Engineer: The target is the high-mobility group non-histone chromatin protein from Schizosaccharomyces.

Target sequence: MPRAPKSSKKKDPNAPKRNMSAFMFFSIANREKVKTENPDASFGAIGSLLGKKWKELTGDKRAPYEERAREDKDRYERERSDYDNKIINDAKKNAEKEESEEKND

Starting minibinder: DEDNELKIRLRLEGGFIKATFEYGGDVKRVEVPIDDKSAEDLEKEITVGFDQFIDKYEDKYEEFMEKLSDKLEDILDEAEEYRQ

The two are predicted to dock like this:
Amino acid sequence: MPRAPKSSKKKDPNAPKRNMSAFMFFSIANREKVKTENPDASFGAIGSLLGKKWKELTGDKRAPYEERAREDKDRYERERSDYDNKIINDAKKNAEKEESEEKND
Amino acid sequence: DEDNELKIRLRLEGGFIKATFEYGGDVKRVEVPIDDKSAEDLEKEITVGFDQFIDKYEDKYEEFMEKLSDKLEDILDEAEEYRQ
């Protein structure tokens, strides 16, 4: 259950990069092949062909892309946890400093 | 720098994910109904539309896919919460 502020997701340069999906990895790996197999295809048609080919891919043929996506998701989740913990710890440190200053006055 | 930067805007409106892609003076808009679609299906439909937009920018294909991936988390989480 994430506790990080959702509003900070928009343009935080220190936030970790999101993981890519199995379909994205498939598209990157197969785009050139699909273009070569369809030399008359217009721009934009390649994306539709990639989507169709992914839907037709089954079982063991999808597994390498699903594995890569799972590895990247694990990477993202670890980096996100570290990022969230740093945000929480920095907030606690500031709160402790302000509380200590008030008590000592 | 802004003229040569890929801009991706995603928002949830009226049961649709509405996307606007901008780069190099080109603009493409995609609207994907949420319906009963899984996050995987929604992501695929957005990605197909994005691929159609960036297909002519071969040297930047992987970079632009990474940028789309970076933007999708928020909107897919919002779509999941919308359906609950």

Analyst: All structures and binding outcomes here are computed predictions, not measurements.

Engineer: The first trial is Glu62Ala + Asp74Gly + Glu81Ile, in the binder's second helix. Glu62 rests against target Ile28, Asp74 grazes target Lys10, and Glu81 has no lasting contact. Would this be expected to mature affinity?

Analyst: No, it erodes predicted affinity. No reliable bound arrangement emerges, so contacts cannot explain why, though glycine may destabilize the helix.

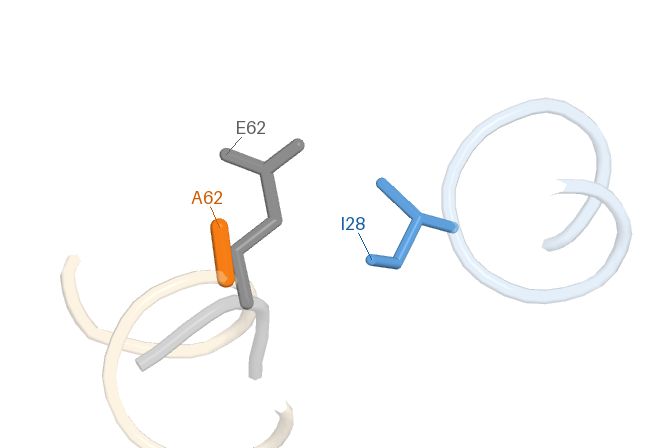
Binder mutation Glu62Ala near target Ile28, with the old side chain gray, the new one orange and the target blue. Dashes in these pictures mark polar contacts in a single prediction; some don't hold up in repeat predictions, and the text doesn't count them.

Engineer: Binder Val48 touches target Phe23, while binder Ser69 meets target Met20 and Met24 and hydrogen-bonds to the Asn19 backbone. With Val48Leu + Ser69Gln + Glu81Tyr, would modelled binding get stronger?

Analyst: No, it is predicted to weaken sharply. The binder's placement becomes uncertain, so crowding at position 48 or 69 is only a guess.

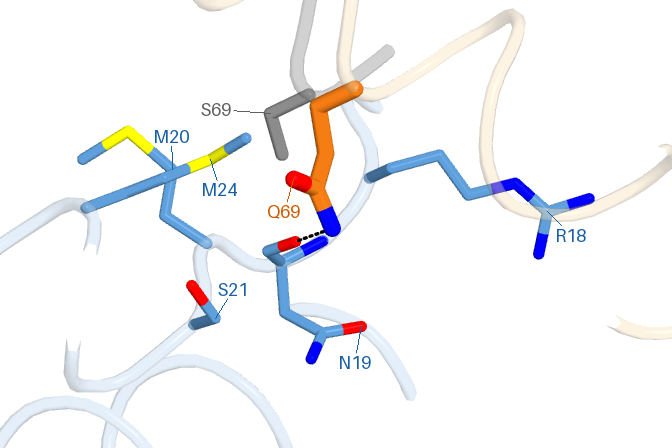
Binder mutation Ser69Gln beside target Asn19, Met20 and Met24.

Engineer: Binder Lys44, in the first helix, touches target Phe23 near the similarly charged Lys55. Binder Asp70 hydrogen-bonds to target Arg18's backbone. Is Lys44Ile + Asp70Glu an upgrade or a downgrade?

Analyst: A predicted upgrade, and both mutations carry forward. Ile44 lies against target Phe23 and Lys55, Glu70 leans on target Arg18, and binder Asp41 gains a salt bridge to target Lys55. Replacing charge repulsion with nonpolar contact probably helps, although neither mutation is tested alone.

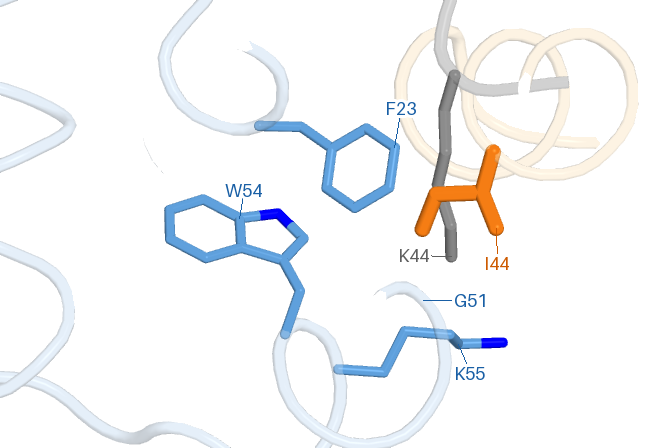
Binder mutation Lys44Ile among target Phe23, Trp54 and Lys55.

Engineer: Binder Asp51 salt-bridges to target Arg31 and hydrogen-bonds to the Gly47 backbone. Binder Asp55 touches target Phe43, and binder Glu80 has no steady partner. Any binding penalty from Asp51Ile + Asp55Ala + Glu80Lys?

Analyst: None; it's a predicted bonus, and all three join the best design so far. Ile51 nestles against target Phe23, Gly47 and Leu50, Ala55 still meets target Phe43, and Lys80 stays free. This largely hydrophobic patch plausibly prefers nonpolar groups to carboxylates, which are costly to strip of water.

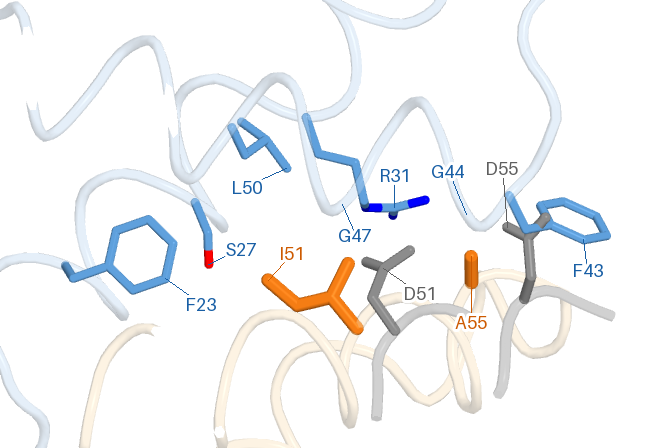
Binder mutations Asp51Ile + Asp55Ala with target Phe23, Arg31, Phe43, Gly47 and Leu50.

Engineer: Lys56, in a binder loop, touches target Phe43, and binder Glu73 salt-bridges to target Arg18. What is the net effect of Lys56Tyr + Glu73Tyr?

Analyst: Essentially none on predicted binding, so neither is kept. Tyr56 retains the Phe43 contact, while Tyr73 lies along target Arg18 and Asn19, hydrogen-bonding to the latter's backbone. That may offset the lost salt bridge.

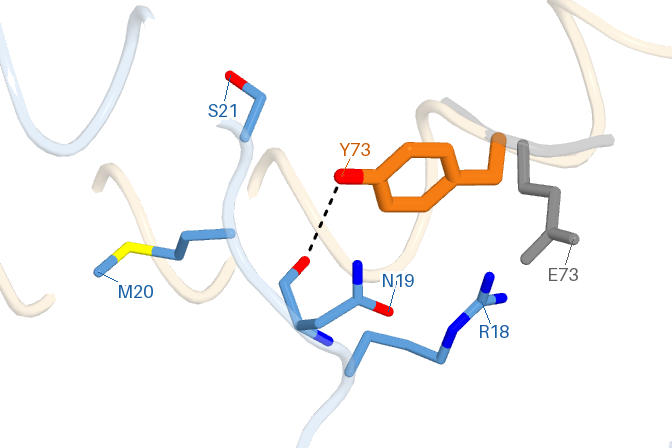
Binder mutation Glu73Tyr beside target Arg18 and Asn19.

Engineer: Binder Leu68 presses on target Met24, and binder Glu70 contacts target Arg18, including a hydrogen bond to its backbone. Would Leu68Pro + Glu70Asn count as affinity-maturing?

Analyst: No, computed affinity falls. Pro68 only brushes Met24, and Asn70 touches Arg18 without the hydrogen bond. Proline lacks the backbone hydrogen a helix needs, so distortion may compound those losses.

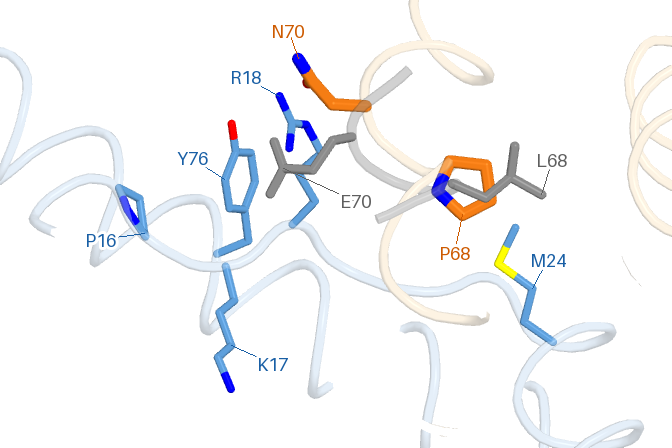
Binder mutations Leu68Pro + Glu70Asn with target Arg18 and Met24.

Engineer: Binder Tyr61 sits against target Ile28 and Arg31 and hydrogen-bonds to Ser27. Binder Leu68 and Ser69 both touch target Met24. If the binder carried Tyr61Glu + Leu68Glu + Ser69Tyr, would binding strengthen?

Analyst: No, it is expected to weaken greatly. Glu61 forms salt bridges with target Arg31 and Lys35, but Glu68 disengages and Tyr69 retains only target Met20. The new charge pairs apparently cannot replace nonpolar contact with target Met24 and Ile28.

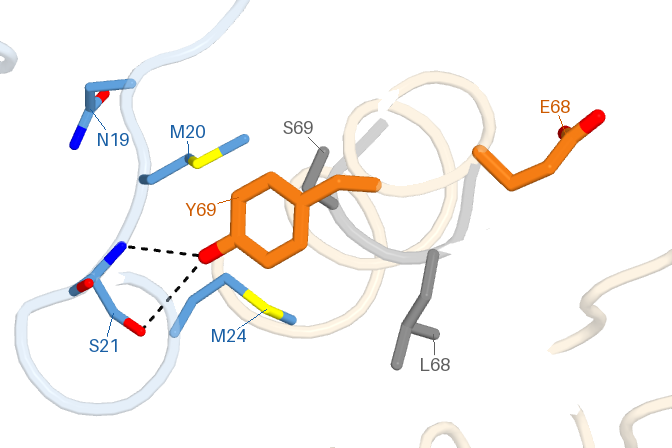
Binder mutations Leu68Glu + Ser69Tyr near target Met20 and Met24, with the old binder overlaid on the new pose.

Engineer: Binder Glu40 pairs with target Arg62, and binder Val48 touches target Phe23. Is Glu40Arg + Val48Gln an upgrade or a downgrade?

Analyst: A downgrade in modelled binding. Arg40 finds a salt bridge to target Glu66 but sits near the positive Arg62, while Gln48 leaves Phe23 for target Gly51. Either repulsion or the lost hydrophobic contact could be responsible.

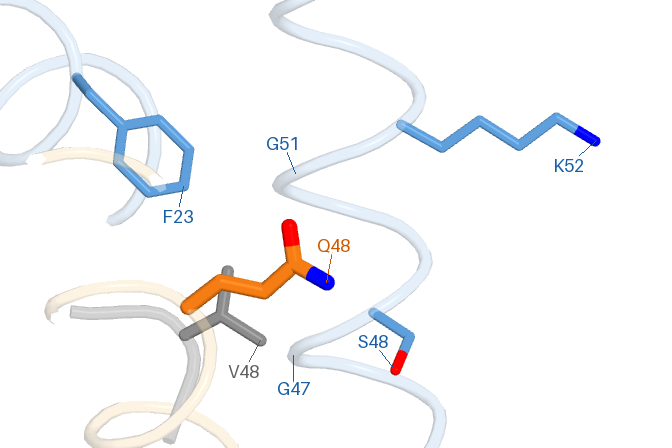
Binder mutation Val48Gln near target Phe23 and Gly51.

Engineer: Binder Tyr61 still hydrogen-bonds to target Ser27, and binder Leu72 just reaches target Met24. Any binding penalty from Tyr61Phe + Leu72Met?

Analyst: None; the prediction is a bonus, and both are kept. Phe61 gives up the hydrogen bond but stays against target Ile28 and Arg31, suggesting that the ring matters more than the hydroxyl. Met72 also only skims Met24, so the contacts leave the gain unexplained.

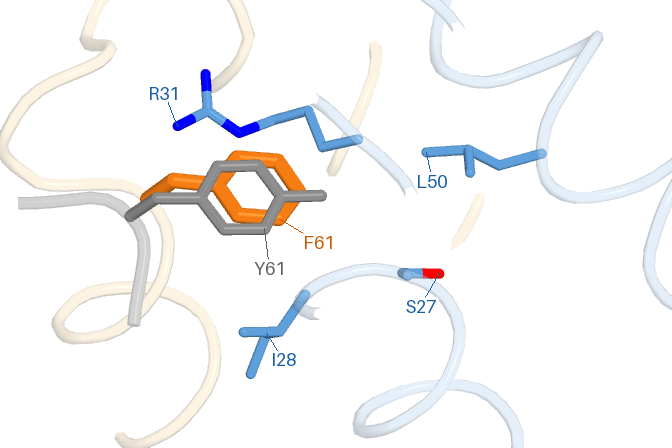
Binder mutation Tyr61Phe among target Ser27, Ile28 and Arg31.

Engineer: Binder Ile51 contacts target Phe23, Gly47 and Leu50, and Glu58 in the binder's loop salt-bridges to target Lys35. What is the net effect of Ile51Trp + Glu58Tyr?

Analyst: A large net loss in predicted binding. Trp51 adds target Ser27, Phe43 and Ile46 but loses Phe23, as does binder Val48. Tyr58 trades the salt bridge for hydrogen bonds to target Arg31 and Glu32. The bulky rings may gain contacts at the expense of the first helix's fit.

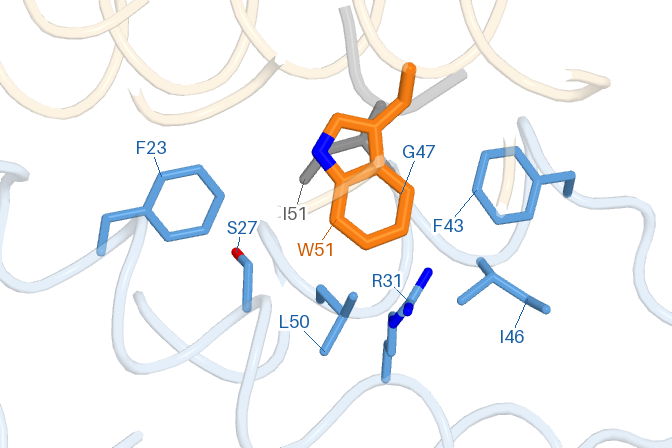
Binder mutation Ile51Trp with target Phe23, Ser27, Phe43, Ile46 and Leu50.

Engineer: Binder Gln52 touches target Gly44 and hydrogen-bonds to Ser48, while binder Val48 and Glu73 engage target Phe23 and Arg18, respectively. Would Val48Ala + Gln52Lys + Glu73Arg mature affinity?

Analyst: No, it erodes modelled affinity. Ala48 meets target Gly47 instead of Phe23, Lys52 lacks the hydrogen bond, and Arg73 puts a positive charge beside Arg18. Each could contribute.

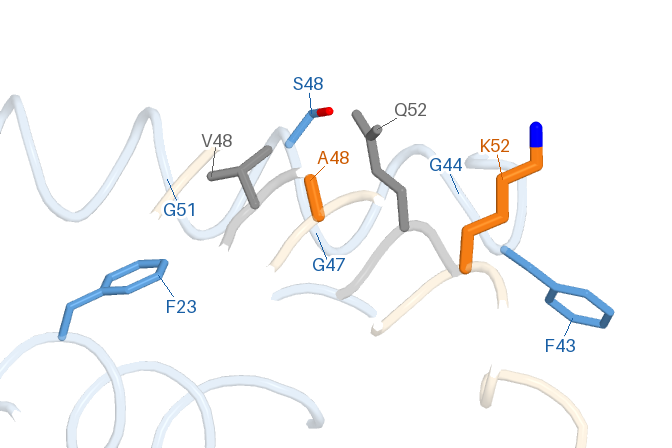
Binder mutations Val48Ala + Gln52Lys with target Phe23, Gly44, Gly47 and Ser48.

Engineer: Binder Asp41 and Glu58 pair with target Lys55 and Lys35, respectively, and binder Ser69 sits against target Met20 and Met24. Would Asp41Tyr + Glu58Phe + Ser69Tyr make binding stronger?

Analyst: No, predicted binding is much weaker. Both salt bridges disappear: Tyr41 has no stable partner, and Phe58 hydrogen-bonds through its backbone to target Arg31. Tyr69 spreads across target Asn19, Met20, Ser21 and Met24. Every enlargement of Ser69 so far accompanies a large drop, which suggests limited room, though other mutations always come along.

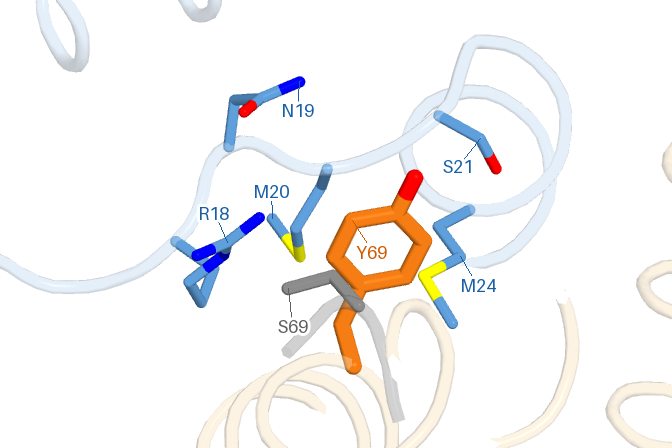
Binder mutation Ser69Tyr beside target Asn19, Met20, Ser21 and Met24.

Engineer: With binder Val48 on target Phe23 and binder Glu70 on target Arg18, is Val48Thr + Glu70Arg an upgrade or a downgrade?

Analyst: A steep predicted downgrade. Thr48 exchanges Phe23 for target Gly47. Arg70 keeps the hydrogen bond to Arg18's backbone but lies among target Lys17, Arg18 and Arg75. Adding positive charge there probably hurts, as may losing valine's nonpolar contact.

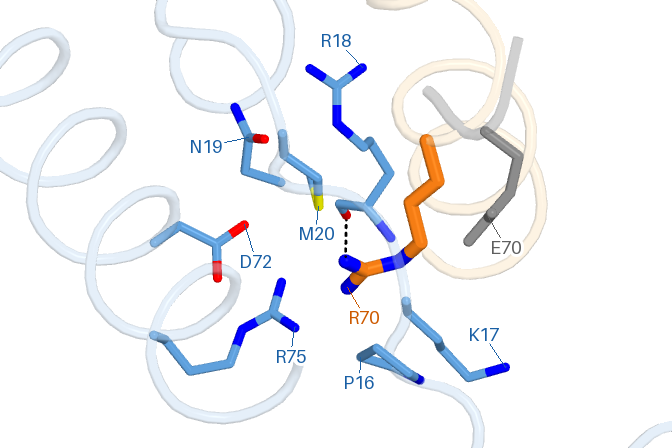
Binder mutation Glu70Arg near target Lys17, Arg18, Met20 and Arg75.

Engineer: Binder Glu2 makes no consistent contact, and binder Thr47 touches target Phe23. Any binding penalty from Glu2Val + Thr47Trp?

Analyst: Yes, a heavy computed penalty. Val2 remains unengaged. Trp47 reaches target Phe23 and Met24, but binder Asp41, Ile44 and Ile51 lose target Lys55, Phe23 and Leu50, respectively. The likeliest reading is that tryptophan's bulk shifts the helix.

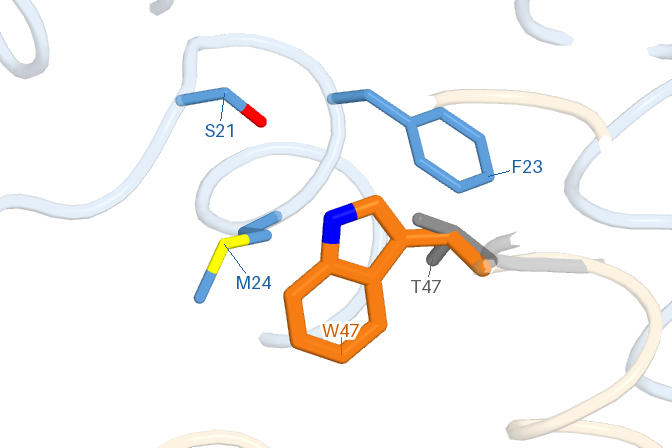
Binder mutation Thr47Trp with target Ser21, Phe23 and Met24.

Engineer: Binder Gln52 hydrogen-bonds to target Ser48, binder Glu58 pairs with target Lys35, and binder Leu68 rests on target Met24. What is the net effect of Gln52Thr + Glu58Asp + Leu68Trp?

Analyst: A net loss in expected binding. Thr52 bonds to target Gly44's backbone instead, Asp58 bridges target Arg31 and Lys35 but approaches the negative Glu32, and Trp68 stays on Met24. Repulsion or bulk may matter, but the contacts give no clear cause.

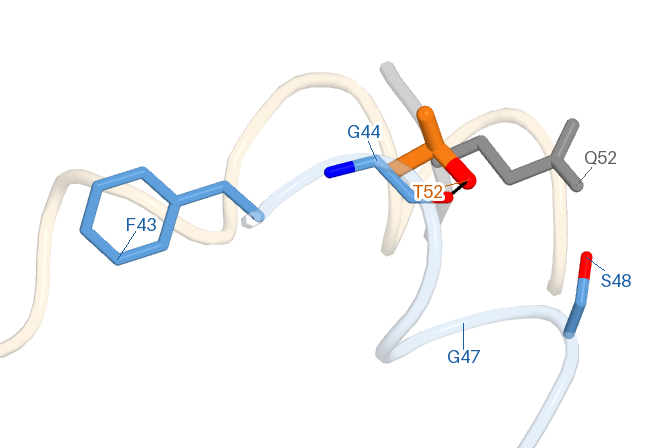
Binder mutation Gln52Thr near target Gly44 and Ser48.

Engineer: Binder Glu40 hydrogen-bonds to target Trp54 and pairs with Arg62, while binder Thr47 and Glu70 touch target Phe23 and Arg18, respectively. Would Glu40Trp + Thr47Val + Glu70Gln be affinity-maturing?

Analyst: No, predicted affinity stays about flat, and the best design so far stands. Trp40 lies on target Trp54 and Lys55, and Val47 touches target Phe23 and Met24. Gln70 keeps the hydrogen bond to Arg18's backbone and adds one to target Lys11. These gains may balance the loss of Glu40's polar interactions.

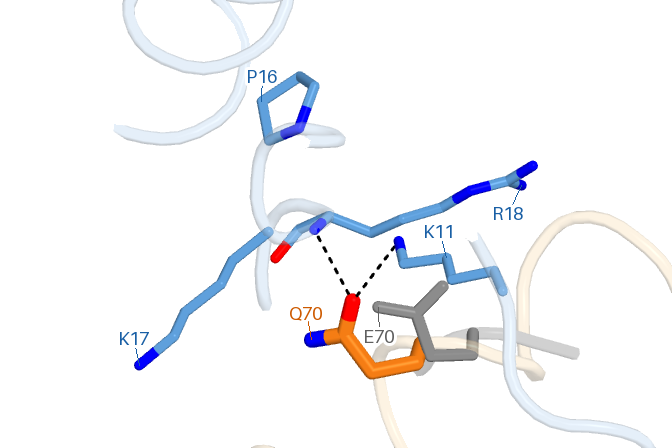
Binder mutation Glu70Gln with target Lys11, Lys17 and Arg18.

Engineer: Binder Phe61 lies against target Ile28 and Arg31, and binder Glu66 salt-bridges to target Lys17. If the binder carried Phe61Glu + Glu66Ile, would binding get stronger?

Analyst: No, it is predicted to weaken severely, with no dependable pose from which to read contacts. Both trials with glutamate at position 61 fare very poorly, consistent with a need for nonpolar surface there, though removing Glu66's charge may also contribute.

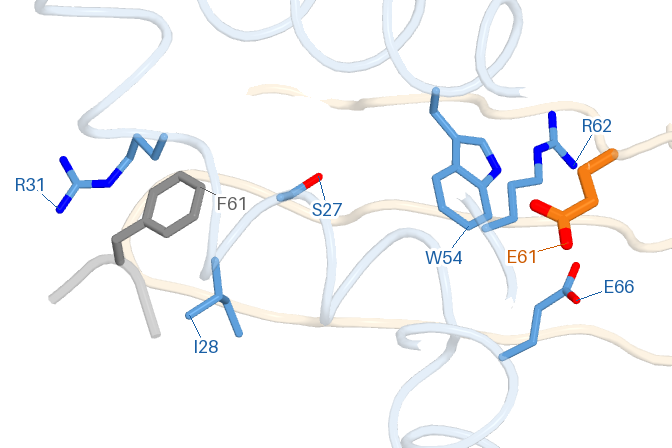
Binder mutation Phe61Glu with target Ser27, Ile28 and Arg31, the variant overlaid on the earlier design's pose.

Engineer: Which design comes out best overall?

Analyst: The one carrying Lys44Ile + Asp51Ile + Asp55Ala + Tyr61Phe + Asp70Glu + Leu72Met + Glu80Lys. Its predicted binding is far better than the starting design's, and its interface is modelled with confidence.

Final sequence: DEDNELKIRLRLEGGFIKATFEYGGDVKRVEVPIDDKSAEDLEIEITVGFIQFIAKYEDKFEEFMEKLSEKMEDILDEAKEYRQ

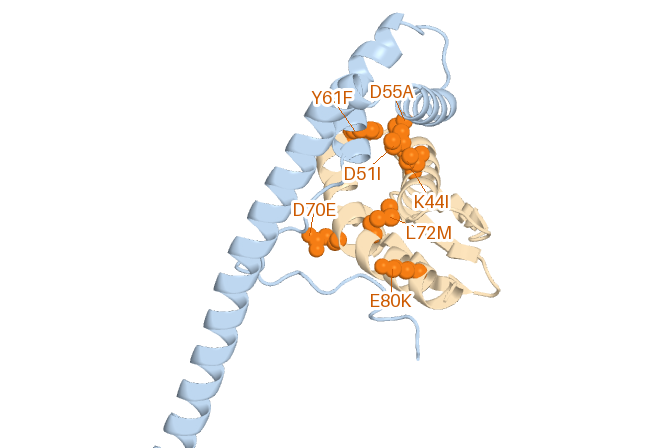
The final complex, with the target pale blue, the binder pale orange and side chains that differ from the start as orange spheres.

Engineer: What does this target want from a binder?

Analyst: The mutations come in groups, so preferences at single positions are inferences. On the binder's first helix, the predictions favor moderately sized, mostly nonpolar side chains around target Phe23: isoleucine at 44 and 51, valine at 48, and threonine or valine at 47. Nearby, binder Ala55 suits target Phe43, and binder Gln52 reaches target Ser48. On the second helix, they favor phenylalanine at 61 against target Ile28 and Arg31, leucine at 68 on target Met24, and a small serine at 69 against target Met20 and Met24.

Around that core, binder Asp41, Glu58 and Glu66 pair with target Lys55, Lys35 and Lys17, respectively. Binder positions 40, 70 and 73 also face basic residues and appear to accept acids or certain neutral side chains, whereas variants with arginine there lose ground. The predictions also disfavor variants that replace Val48, Glu58 or Leu68, enlarge Ser69, put glutamate at 61, or put tryptophan at 47 or 51, even when the larger side chain touches more of the target.